# Designing a minibinder for a bacterial RidA family protein

The target is a bacterial RidA family protein.

Target sequence: MTIFTAIHPAGHSRPIGKYSPAVAVPIGAGRRLLFISGQVATDAGGAVLAPGDARAQTEIIFERLTSILHTAGGDLSALVSVVIYLRDIADFPAVSAVRNRVLAAPPPASTLVQVASLAEAGCVVEISGVAVIGEDGERG

Starting binder sequence: GVKIRVRLYESKDKKGNLVVYVLVYVKRGNRARLYYYRFTYPKGDLKKYKKRLKKDLKKVLKEVKKKLR

Structure prediction before any mutation:
């Protein structure tokens, strides 16, 4: 018996390994804890969008996060934590501006760090997250 | 009902061309999907290609609606 449900958003590239796009864990009182795998700016076939452009990639990533959250029965306001991975810390202002525009108050907890590399060439931003969603939207 | 949301994200490629990424979110009942389109316009900005972009967006919407059948 599994203790979580995998979330499979349509129009996202297939995972290239043994991981789920997101998983939802029941935590009582009709609530679920959603763990979201790091998102990068790729299309359904896995092709990188806006290579090297941190602002554009961050905008696309938040649209993909919205799609995942909606599939799970929530939206961006359900995020409680995000981790932002940058190839180049010089991109911080551009990425931060997008984050500040799209996230509602109160904003989630946030970590932003520079990393040596991301898995896909041309990706310069990756964002993972944790959300709390109300009623189980996956009944059915 | 069907709900469609279109978002545009502009960027530049290595050659300086304007690249517009079009993300189309479609919800039909309890099913949702994200579609991706890309248009590249020779050297310039969005102001220069406003009219052509409108035509390309109409084509995108036509194609997406075709997939909903």
């Amino acid at each position: 018996m599994t203790i979580f449900t995998a979330i499979h958003p349509a129009g996202h590239s297939r995972p290239i390994g043994k991981y789920s796009p997101a998983v939802a864990v029941p935590i009582g009182a009709g609530r679920r804890l959603l763990f979201i795998s790091g998102q990068v700016a790729t299309d359904a076939g896995g092709a990188v969008l806006a290579p090297g452009d941190a602002r554009a990639q961050t905008e696309i990533i938040f649209e993909r996060l919205t799609s995942i959250l909606h599939t799970a029965g929530g939206d961006l306001s359900a995020l409680v934590s995000v981790v932002i991975y940058l190839r180049d810390i010089a991109d911080f202002p551009a990425v931060s501006a997008v984050r500040n525009r799209v996230l509602a108050a109160p904003p989630p907890a946030s970590t932003l760090v520079q990393v040596a590399s991301l898995a896909e060439a041309g990706c310069v931003v990756e964002i993972s997250g944790v959300a709390v969603i109300g009623e189980d939207g996956e009944r059915g | 009902g069907v709900k469609i949301r279109v978002r545009l994200y502009e960027s530049k490629d290595k050659k300086g061309n304007l690249v517009v990424y079009v993300l189309v979110y479609v919800k039909r009942g309890n099913r949702a999907r994200l579609y991706y389109y890309r248009f590249t316009y020779p050297k310039g900005d969005l102001k220069k290609y406003k009219k052509r972009l409108k035509k390309d967006l109409k084509k995108v919407l036509k194609e997406v609606k075709k997939k909903l059948r």

Nothing here is measured in a laboratory: all structures and effects on binding are computational predictions.

## 1. R33Y and L34E

Q: What do R33Y and L34E do in the binder's third strand?

A: Predicted affinity falls sharply from the starting design, our first baseline. There, Arg33 rests against target Ala10 and Gly11, while Leu34 makes a backbone hydrogen bond to Ala10 and lies against target Glu63 and Arg64. The variant has no reliable bound structure. Glutamate may be repelled by Glu63, but either mutation could be responsible.

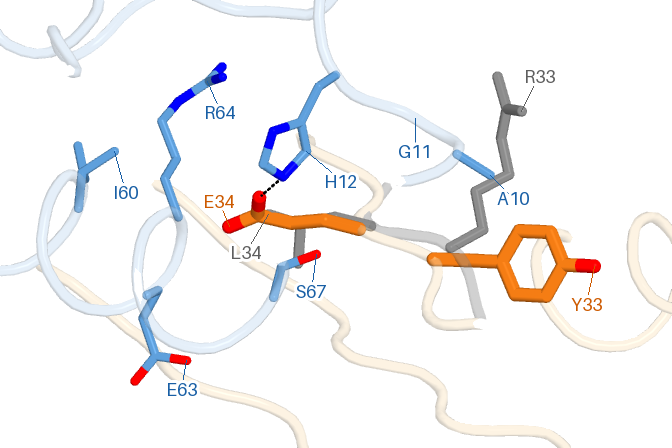
R33Y and L34E near target Ala10, Gly11, Glu63 and Arg64, with old side chains gray, new ones orange and target residues blue. In every panel, a dashed line is a polar contact in that particular model; the description keeps to bonds found in a majority of the models.

## 2. Y21N

Q: How does Y21N, in the second strand, compare with the baseline?

A: It is expected to be a much weaker binder. Tyr21 covers target Leu49, Ala50 and Ile60 and hydrogen-bonds to the Ala50 backbone. Short, polar asparagine probably cannot cover this nonpolar patch, and the variant's placement becomes uncertain.

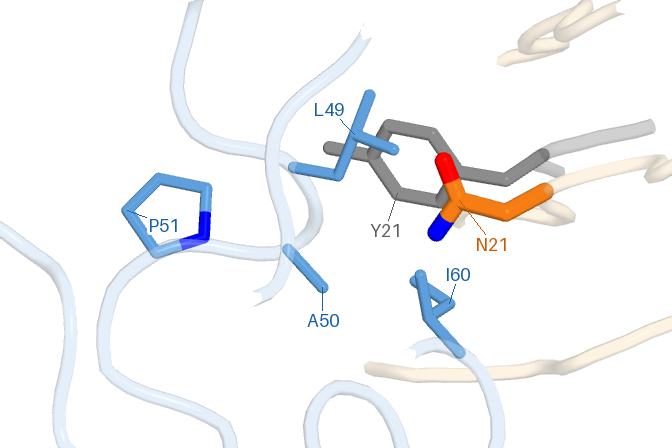
Y21N beside target Leu49, Ala50, Pro51 and Ile60.

## 3. R5E and Y36G

Q: What follows from pairing R5E in the first strand with Y36G in the third?

A: Predicted affinity falls steeply, with no dependable docking. Arg5 forms a salt bridge with target Glu63, which glutamate would turn into repulsion. Tyr36 contacts target Gly11, Asp43, Ala44 and Leu49 and hydrogen-bonds to Arg64 and the Gly11 backbone. Glycine has no side chain to offer, so both mutations are plausible causes.

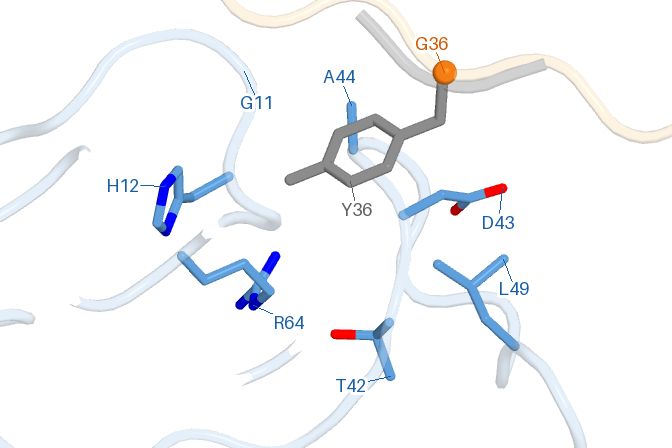
Y36G, laid onto the baseline pose, near target Gly11, Asp43, Ala44, Leu49 and Arg64.

## 4. Y21I

Q: How does the binder respond to Y21I?

A: This variant is expected to bind far more weakly, and its position is unresolved. Isoleucine is nonpolar, like target Leu49, Ala50 and Ile60, but lacks tyrosine's reach and hydroxyl. Hydrophobicity alone appears insufficient here.

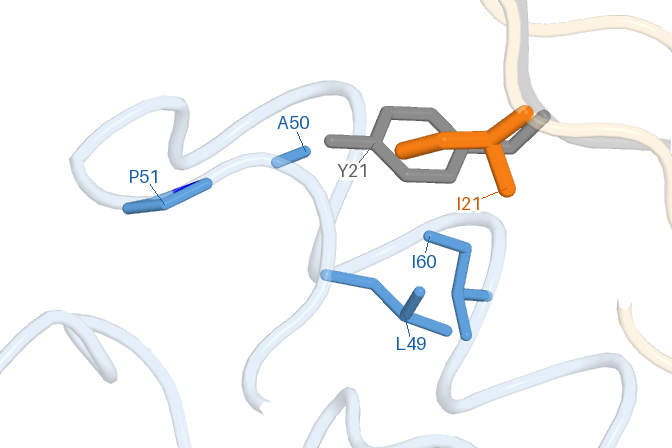
Y21I facing target Leu49, Ala50, Pro51 and Ile60.

## 5. Y25F and R33E

Q: What happens with Y25F in the second strand and R33E in the third?

A: A large fall in affinity is predicted, without a trustworthy complex. Tyr25 leans on target His70 and hydrogen-bonds to it, whereas phenylalanine has the ring but no hydroxyl. R33E shortens the side chain beside target Ala10 and Gly11 and reverses its charge. The two effects cannot be separated.

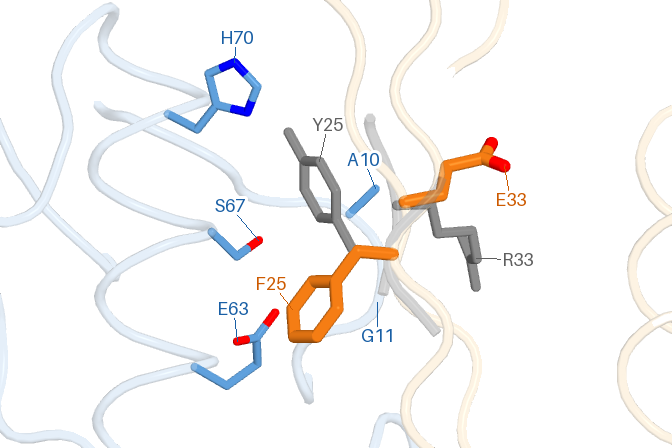
Y25F and R33E, laid onto the baseline pose, near target Ala10, Gly11 and His70.

## 6. R5Q

Q: What does R5Q do by itself?

A: Predicted affinity falls a long way, and no convincing bound arrangement emerges. Glutamine can form hydrogen bonds but cannot replace the salt bridge from Arg5 to target Glu63. This suggests that the positive charge matters.

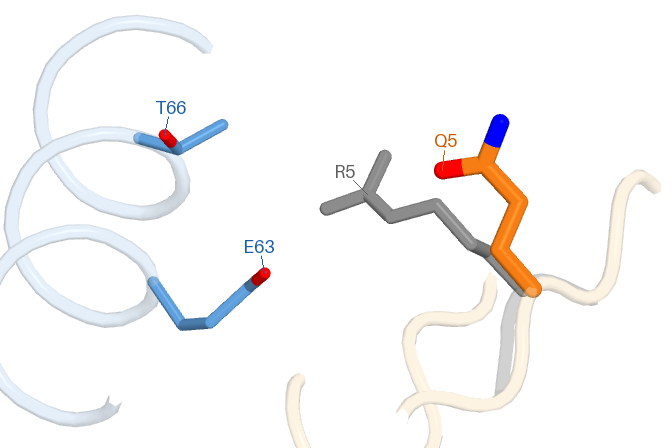
R5Q near target Glu63 and Thr66.

## 7. S11T and L23A

Q: How do S11T in the first strand and L23A in the second fare?

A: The pair is expected to make a much weaker binder, with no settled placement. Ser11 hydrogen-bonds to target Asp53, and Leu23 rests on target Glu63. Threonine's extra methyl might crowd the first contact, while alanine might leave a gap at the second.

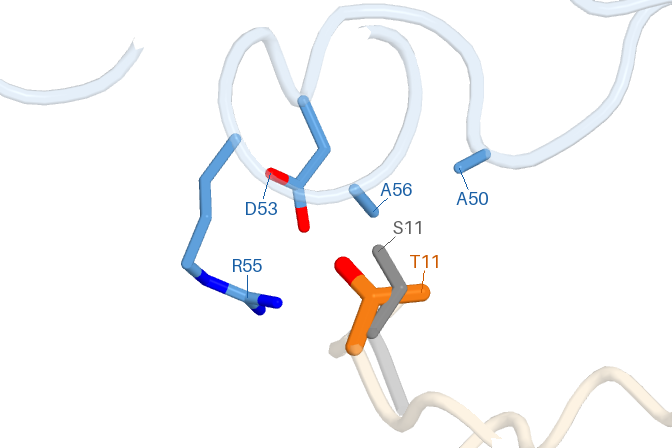
S11T, laid onto the baseline pose, near target Ala50, Asp53, Arg55 and Ala56.

## 8. R33I and L34T

Q: What is the effect of R33I with L34T?

A: Predicted affinity falls heavily, and the docking is unreliable. Both new residues branch close to the backbone. That generally suits a strand, but they may lack the reach of Arg33 toward target Ala10 and Gly11, or of Leu34 toward Glu63 and Arg64.

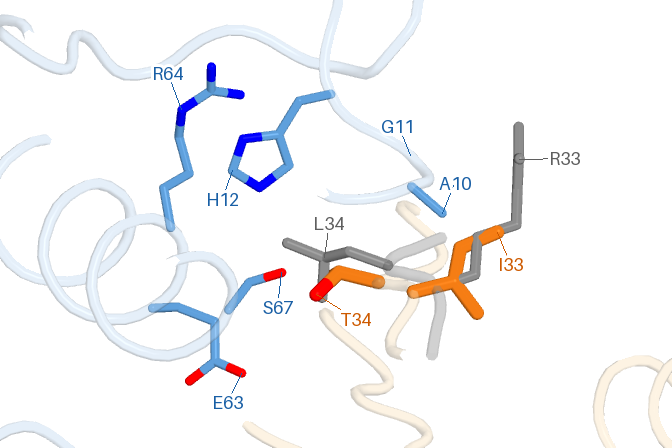
R33I and L34T near target Ala10, Gly11, Glu63 and Arg64.

## 9. R33E and Y36P

Q: What comes of combining R33E and Y36P?

A: A far weaker binder is expected, with no credible bound structure. Proline removes the ring and hydroxyl that Tyr36 presents around target Gly11, Leu49 and Arg64. Lacking a backbone NH, it may also disrupt the strand. Glutamate replacing Arg33 beside target Ala10 could contribute too.

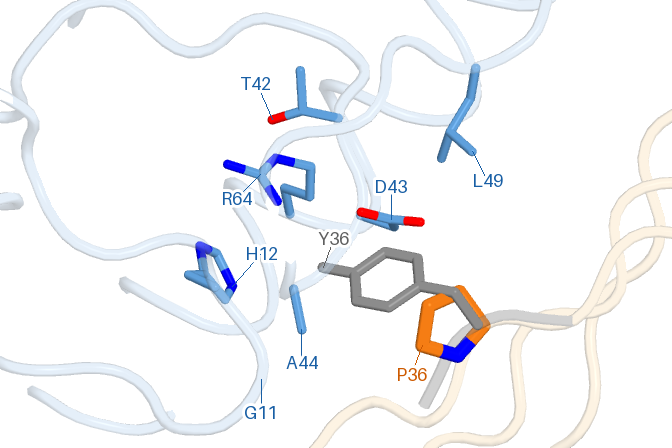
Y36P, laid onto the baseline pose, near target Gly11, Asp43, Ala44, Leu49 and Arg64.

## 10. S11K

Q: Where does S11K leave the binder?

A: Its predicted affinity falls greatly, and its placement is doubtful. Lysine could in principle pair with target Asp53, the hydrogen-bond partner of Ser11. The site may instead need a short side chain, with lysine overshooting it.

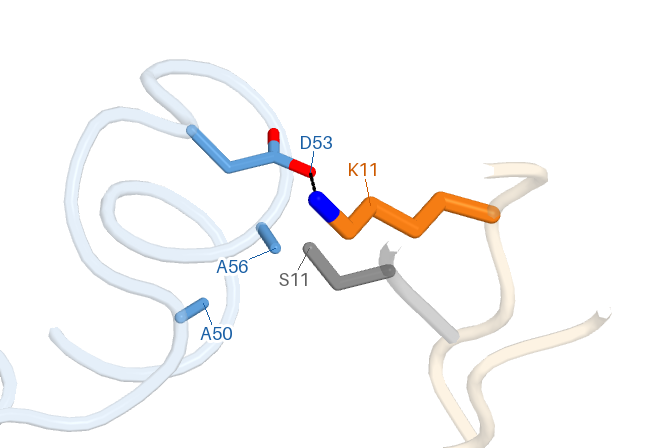
S11K beside target Ala50, Asp53 and Ala56.

## 11. Y21L

Q: What about Y21L?

A: The variant is expected to be a much weaker binder and cannot be placed reliably. Like asparagine and isoleucine, leucine lacks tyrosine's shape. The site seems to favor a ring against target Leu49, Ala50 and Ile60, a hydroxyl reaching the Ala50 backbone, or both.

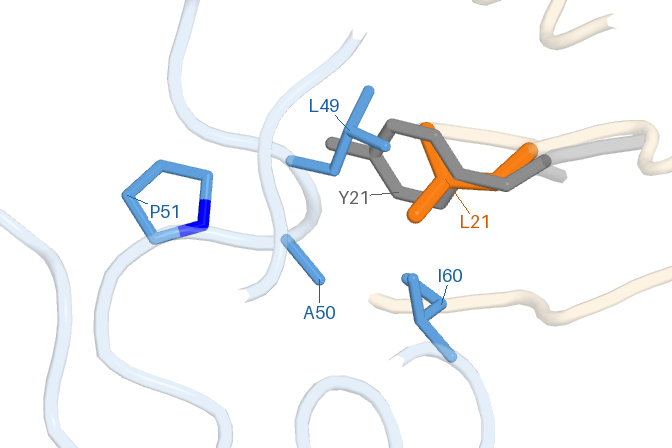
Y21L against target Leu49, Ala50, Pro51 and Ile60.

## 12. R33Q and L34F

Q: How do R33Q and L34F perform together?

A: Predicted affinity falls markedly, leaving the bound geometry uncertain. Phenylalanine may be too bulky for the place Leu34 occupies beside target Glu63 and Arg64. Glutamine also shortens and neutralizes the side chain next to target Ala10, so the cause remains open.

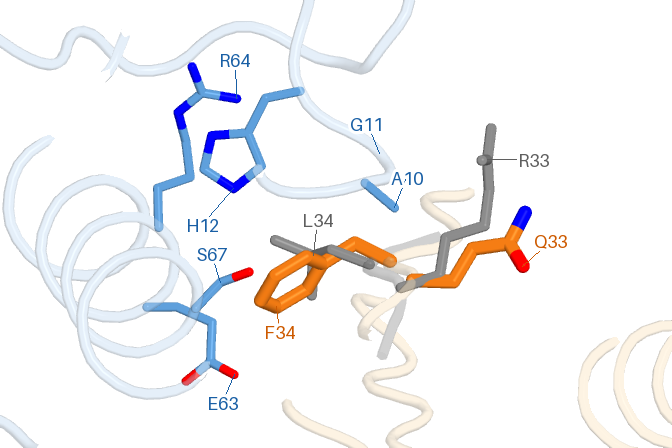
R33Q and L34F, laid onto the baseline pose, near target Ala10, Gly11, Glu63 and Arg64.

## 13. Y9Q

Q: What does Y9Q change in the first strand?

A: It gives what is expected to be a far weaker binder, without a dependable pose. Tyr9 lies against Glu59 and Ile60 on a target helix. Glutamine's polar amide is probably a poor partner for the nonpolar Ile60.

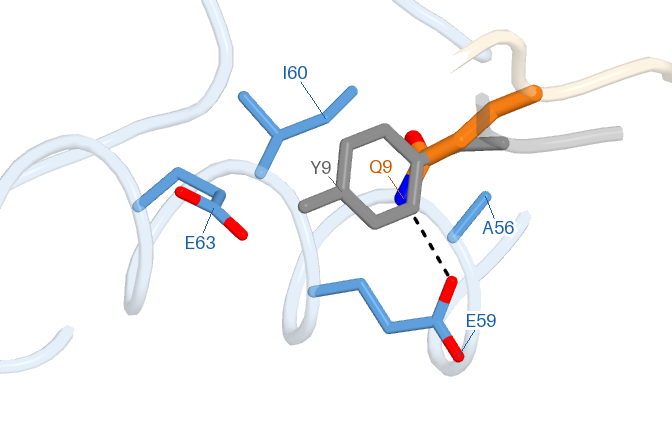
Y9Q near target Ala56, Glu59, Ile60 and Glu63.

## 14. Y25M and N30R

Q: What happens when Y25M is combined with N30R, in a binder loop?

A: Predicted affinity rises, and this variant becomes the baseline. Met25 trades tyrosine's contacts with target His70 for packing along target Glu63, Thr66 and Ser67, perhaps because its flexible chain can follow the helix. Asn30 has no lasting target contact, whereas Arg30 touches target Arg139, although it sits near the like charges of that residue and target Arg32.

Elsewhere, the binder's Arg5 and Arg7 gain packing against Glu63, Leu34 shifts from Glu63 to Ser67, and Arg33 loses target Gly11. Neither mutation can be credited alone.

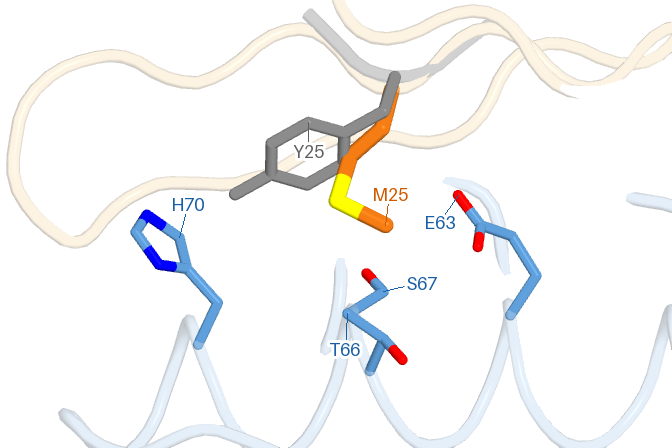
Y25M beside target Glu63, Thr66, Ser67 and His70.

## 15. Y36Q

Q: How does Y36Q affect the new baseline?

A: Predicted affinity falls sharply, and the complex becomes uncertain. Glutamine can hydrogen-bond, but probably cannot reach both target Gly11 and Arg64 while covering Asp43, Ala44 and Leu49 as Tyr36 does. This single mutation points to the importance of the tyrosine itself.

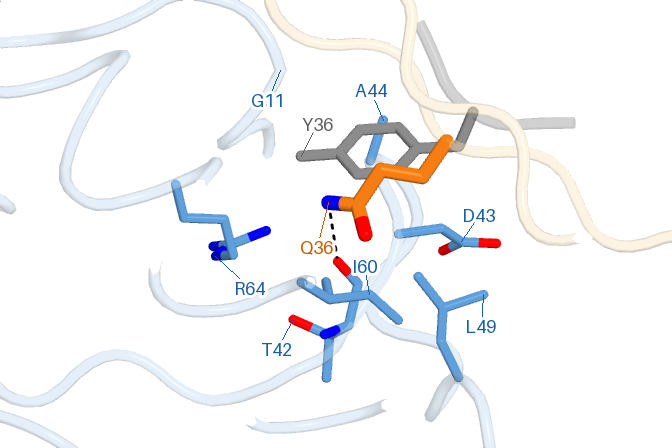
Y36Q among target Gly11, Asp43, Ala44, Leu49 and Arg64.

## 16. Y9V

Q: What is the result of Y9V?

A: The variant is expected to be a stronger binder and is carried forward as the baseline, with Y25M and N30R. Tyr9 touches target Glu59, Ile60 and Glu63, while Val9 keeps the first two and exchanges Glu63 for Ala56. The binder's Arg7 gains a salt bridge to Glu63 and Leu23 reaches Ile60, though Arg5 and Met25 lose their packing on Glu63.

Compact, nonpolar valine may suit Ala56 and Ile60 better than glutamine does, while leaving more room for Arg7 than tyrosine.

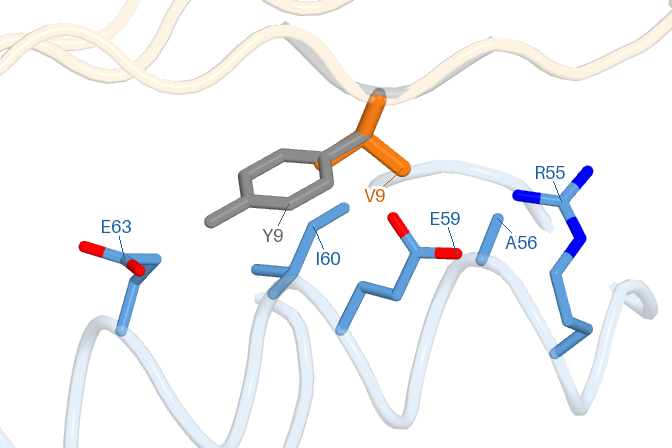
Y9V against target Ala56, Glu59, Ile60 and Glu63.

## 17. K65R

Q: What does K65R do in the binder's helix?

A: Predicted affinity is essentially unchanged, and the baseline keeps Lys65. Neither side chain makes a persistent target contact, and both are positive, so the interface probably senses little difference.

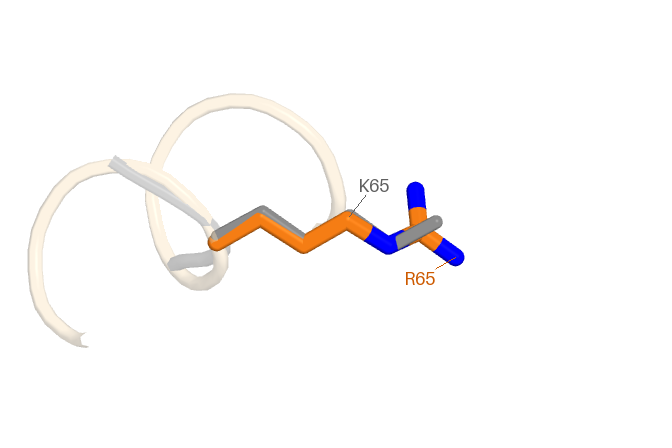
K65R, with no target residue close enough to be drawn.

## 18. V9R and E10P

Q: How do the neighboring mutations V9R and E10P fare?

A: A much weaker binder is expected, with no reliable placement. Arginine brings a long, charged chain to where Val9 meets target Ala56, Glu59 and Ile60. Proline may distort the backbone through which Glu10 hydrogen-bonds to target Arg55. Either could explain the loss.

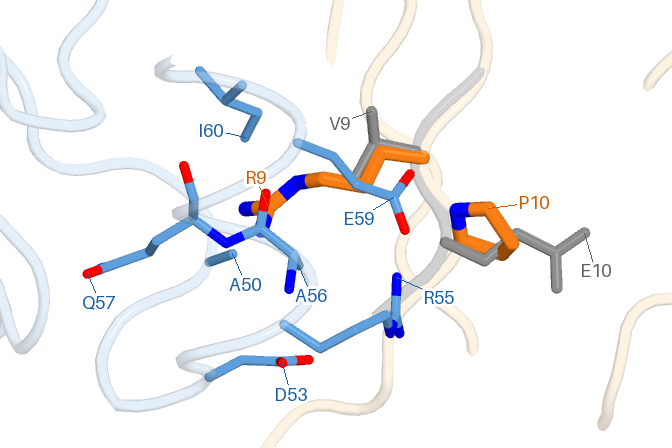
V9R and E10P, laid onto the baseline pose, near target Arg55, Ala56, Glu59 and Ile60.

## 19. A32K and L34A

Q: What do A32K and L34A do in the third strand?

A: Predicted affinity falls far below the baseline. Lys32, like alanine, only grazes the target around Ala10, His70 and Thr71. Ala34 touches target Gly11 but loses leucine's packing on Arg64 and its backbone hydrogen bond to Ala10. The binder's Met25 also loses Thr66 and Ser67, and Arg33 loses Ala10. Leucine may help seat this strand, though its effect is not isolated.

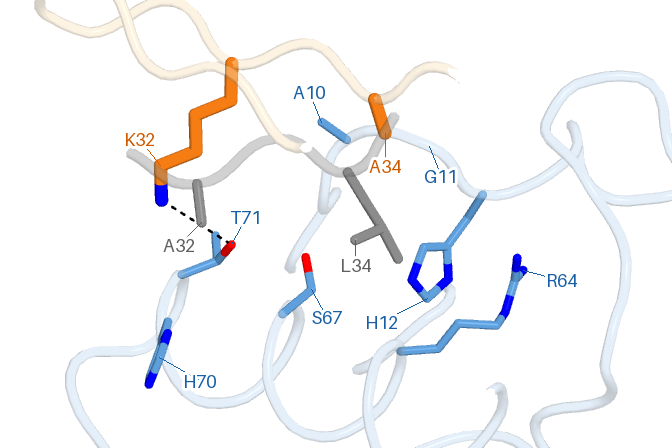
A32K and L34A near target Ala10, Gly11, Arg64, His70 and Thr71.

## What this target wants from a binder

The best design is variant 16, carrying Y9V, Y25M and N30R. It is expected to be a much stronger binder than the starting design, and its interface is predicted with confidence.

Final binder sequence: GVKIRVRLVESKDKKGNLVVYVLVMVKRGRRARLYYYRFTYPKGDLKKYKKRLKKDLKKVLKEVKKKLR

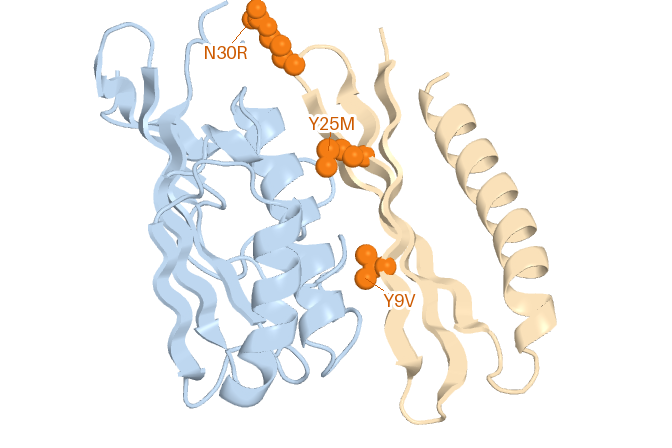
The final complex, with the target pale blue, the binder pale orange and side chains that differ from the start as orange spheres.

The predictions favor keeping the binder's Tyr21 against target Leu49, Ala50 and Ile60, and Tyr36 between target Gly11 and Arg64. Both combine a broad ring with hydrogen bonding. They also favor positive Arg5, joined by Arg7, at target Glu63, small polar Ser11 at Asp53, and compact nonpolar Val9 against Ala56 and Ile60.

Evidence elsewhere comes from paired mutations. It supports Leu23 against target Ile60 and Glu63, flexible Met25 along Thr66, Ser67 and His70, and Arg30, which in this design hydrogen-bonds to the backbone of target Gly137. It also supports keeping Arg33 and Leu34 beside target Ala10, and the backbone hydrogen bond from Glu10 to target Arg55.

The modelled results argue against smaller substitutes for either tyrosine, loss of positive charge at binder position 5, long polar side chains at 9 and 11, and probably proline in the contacting strands.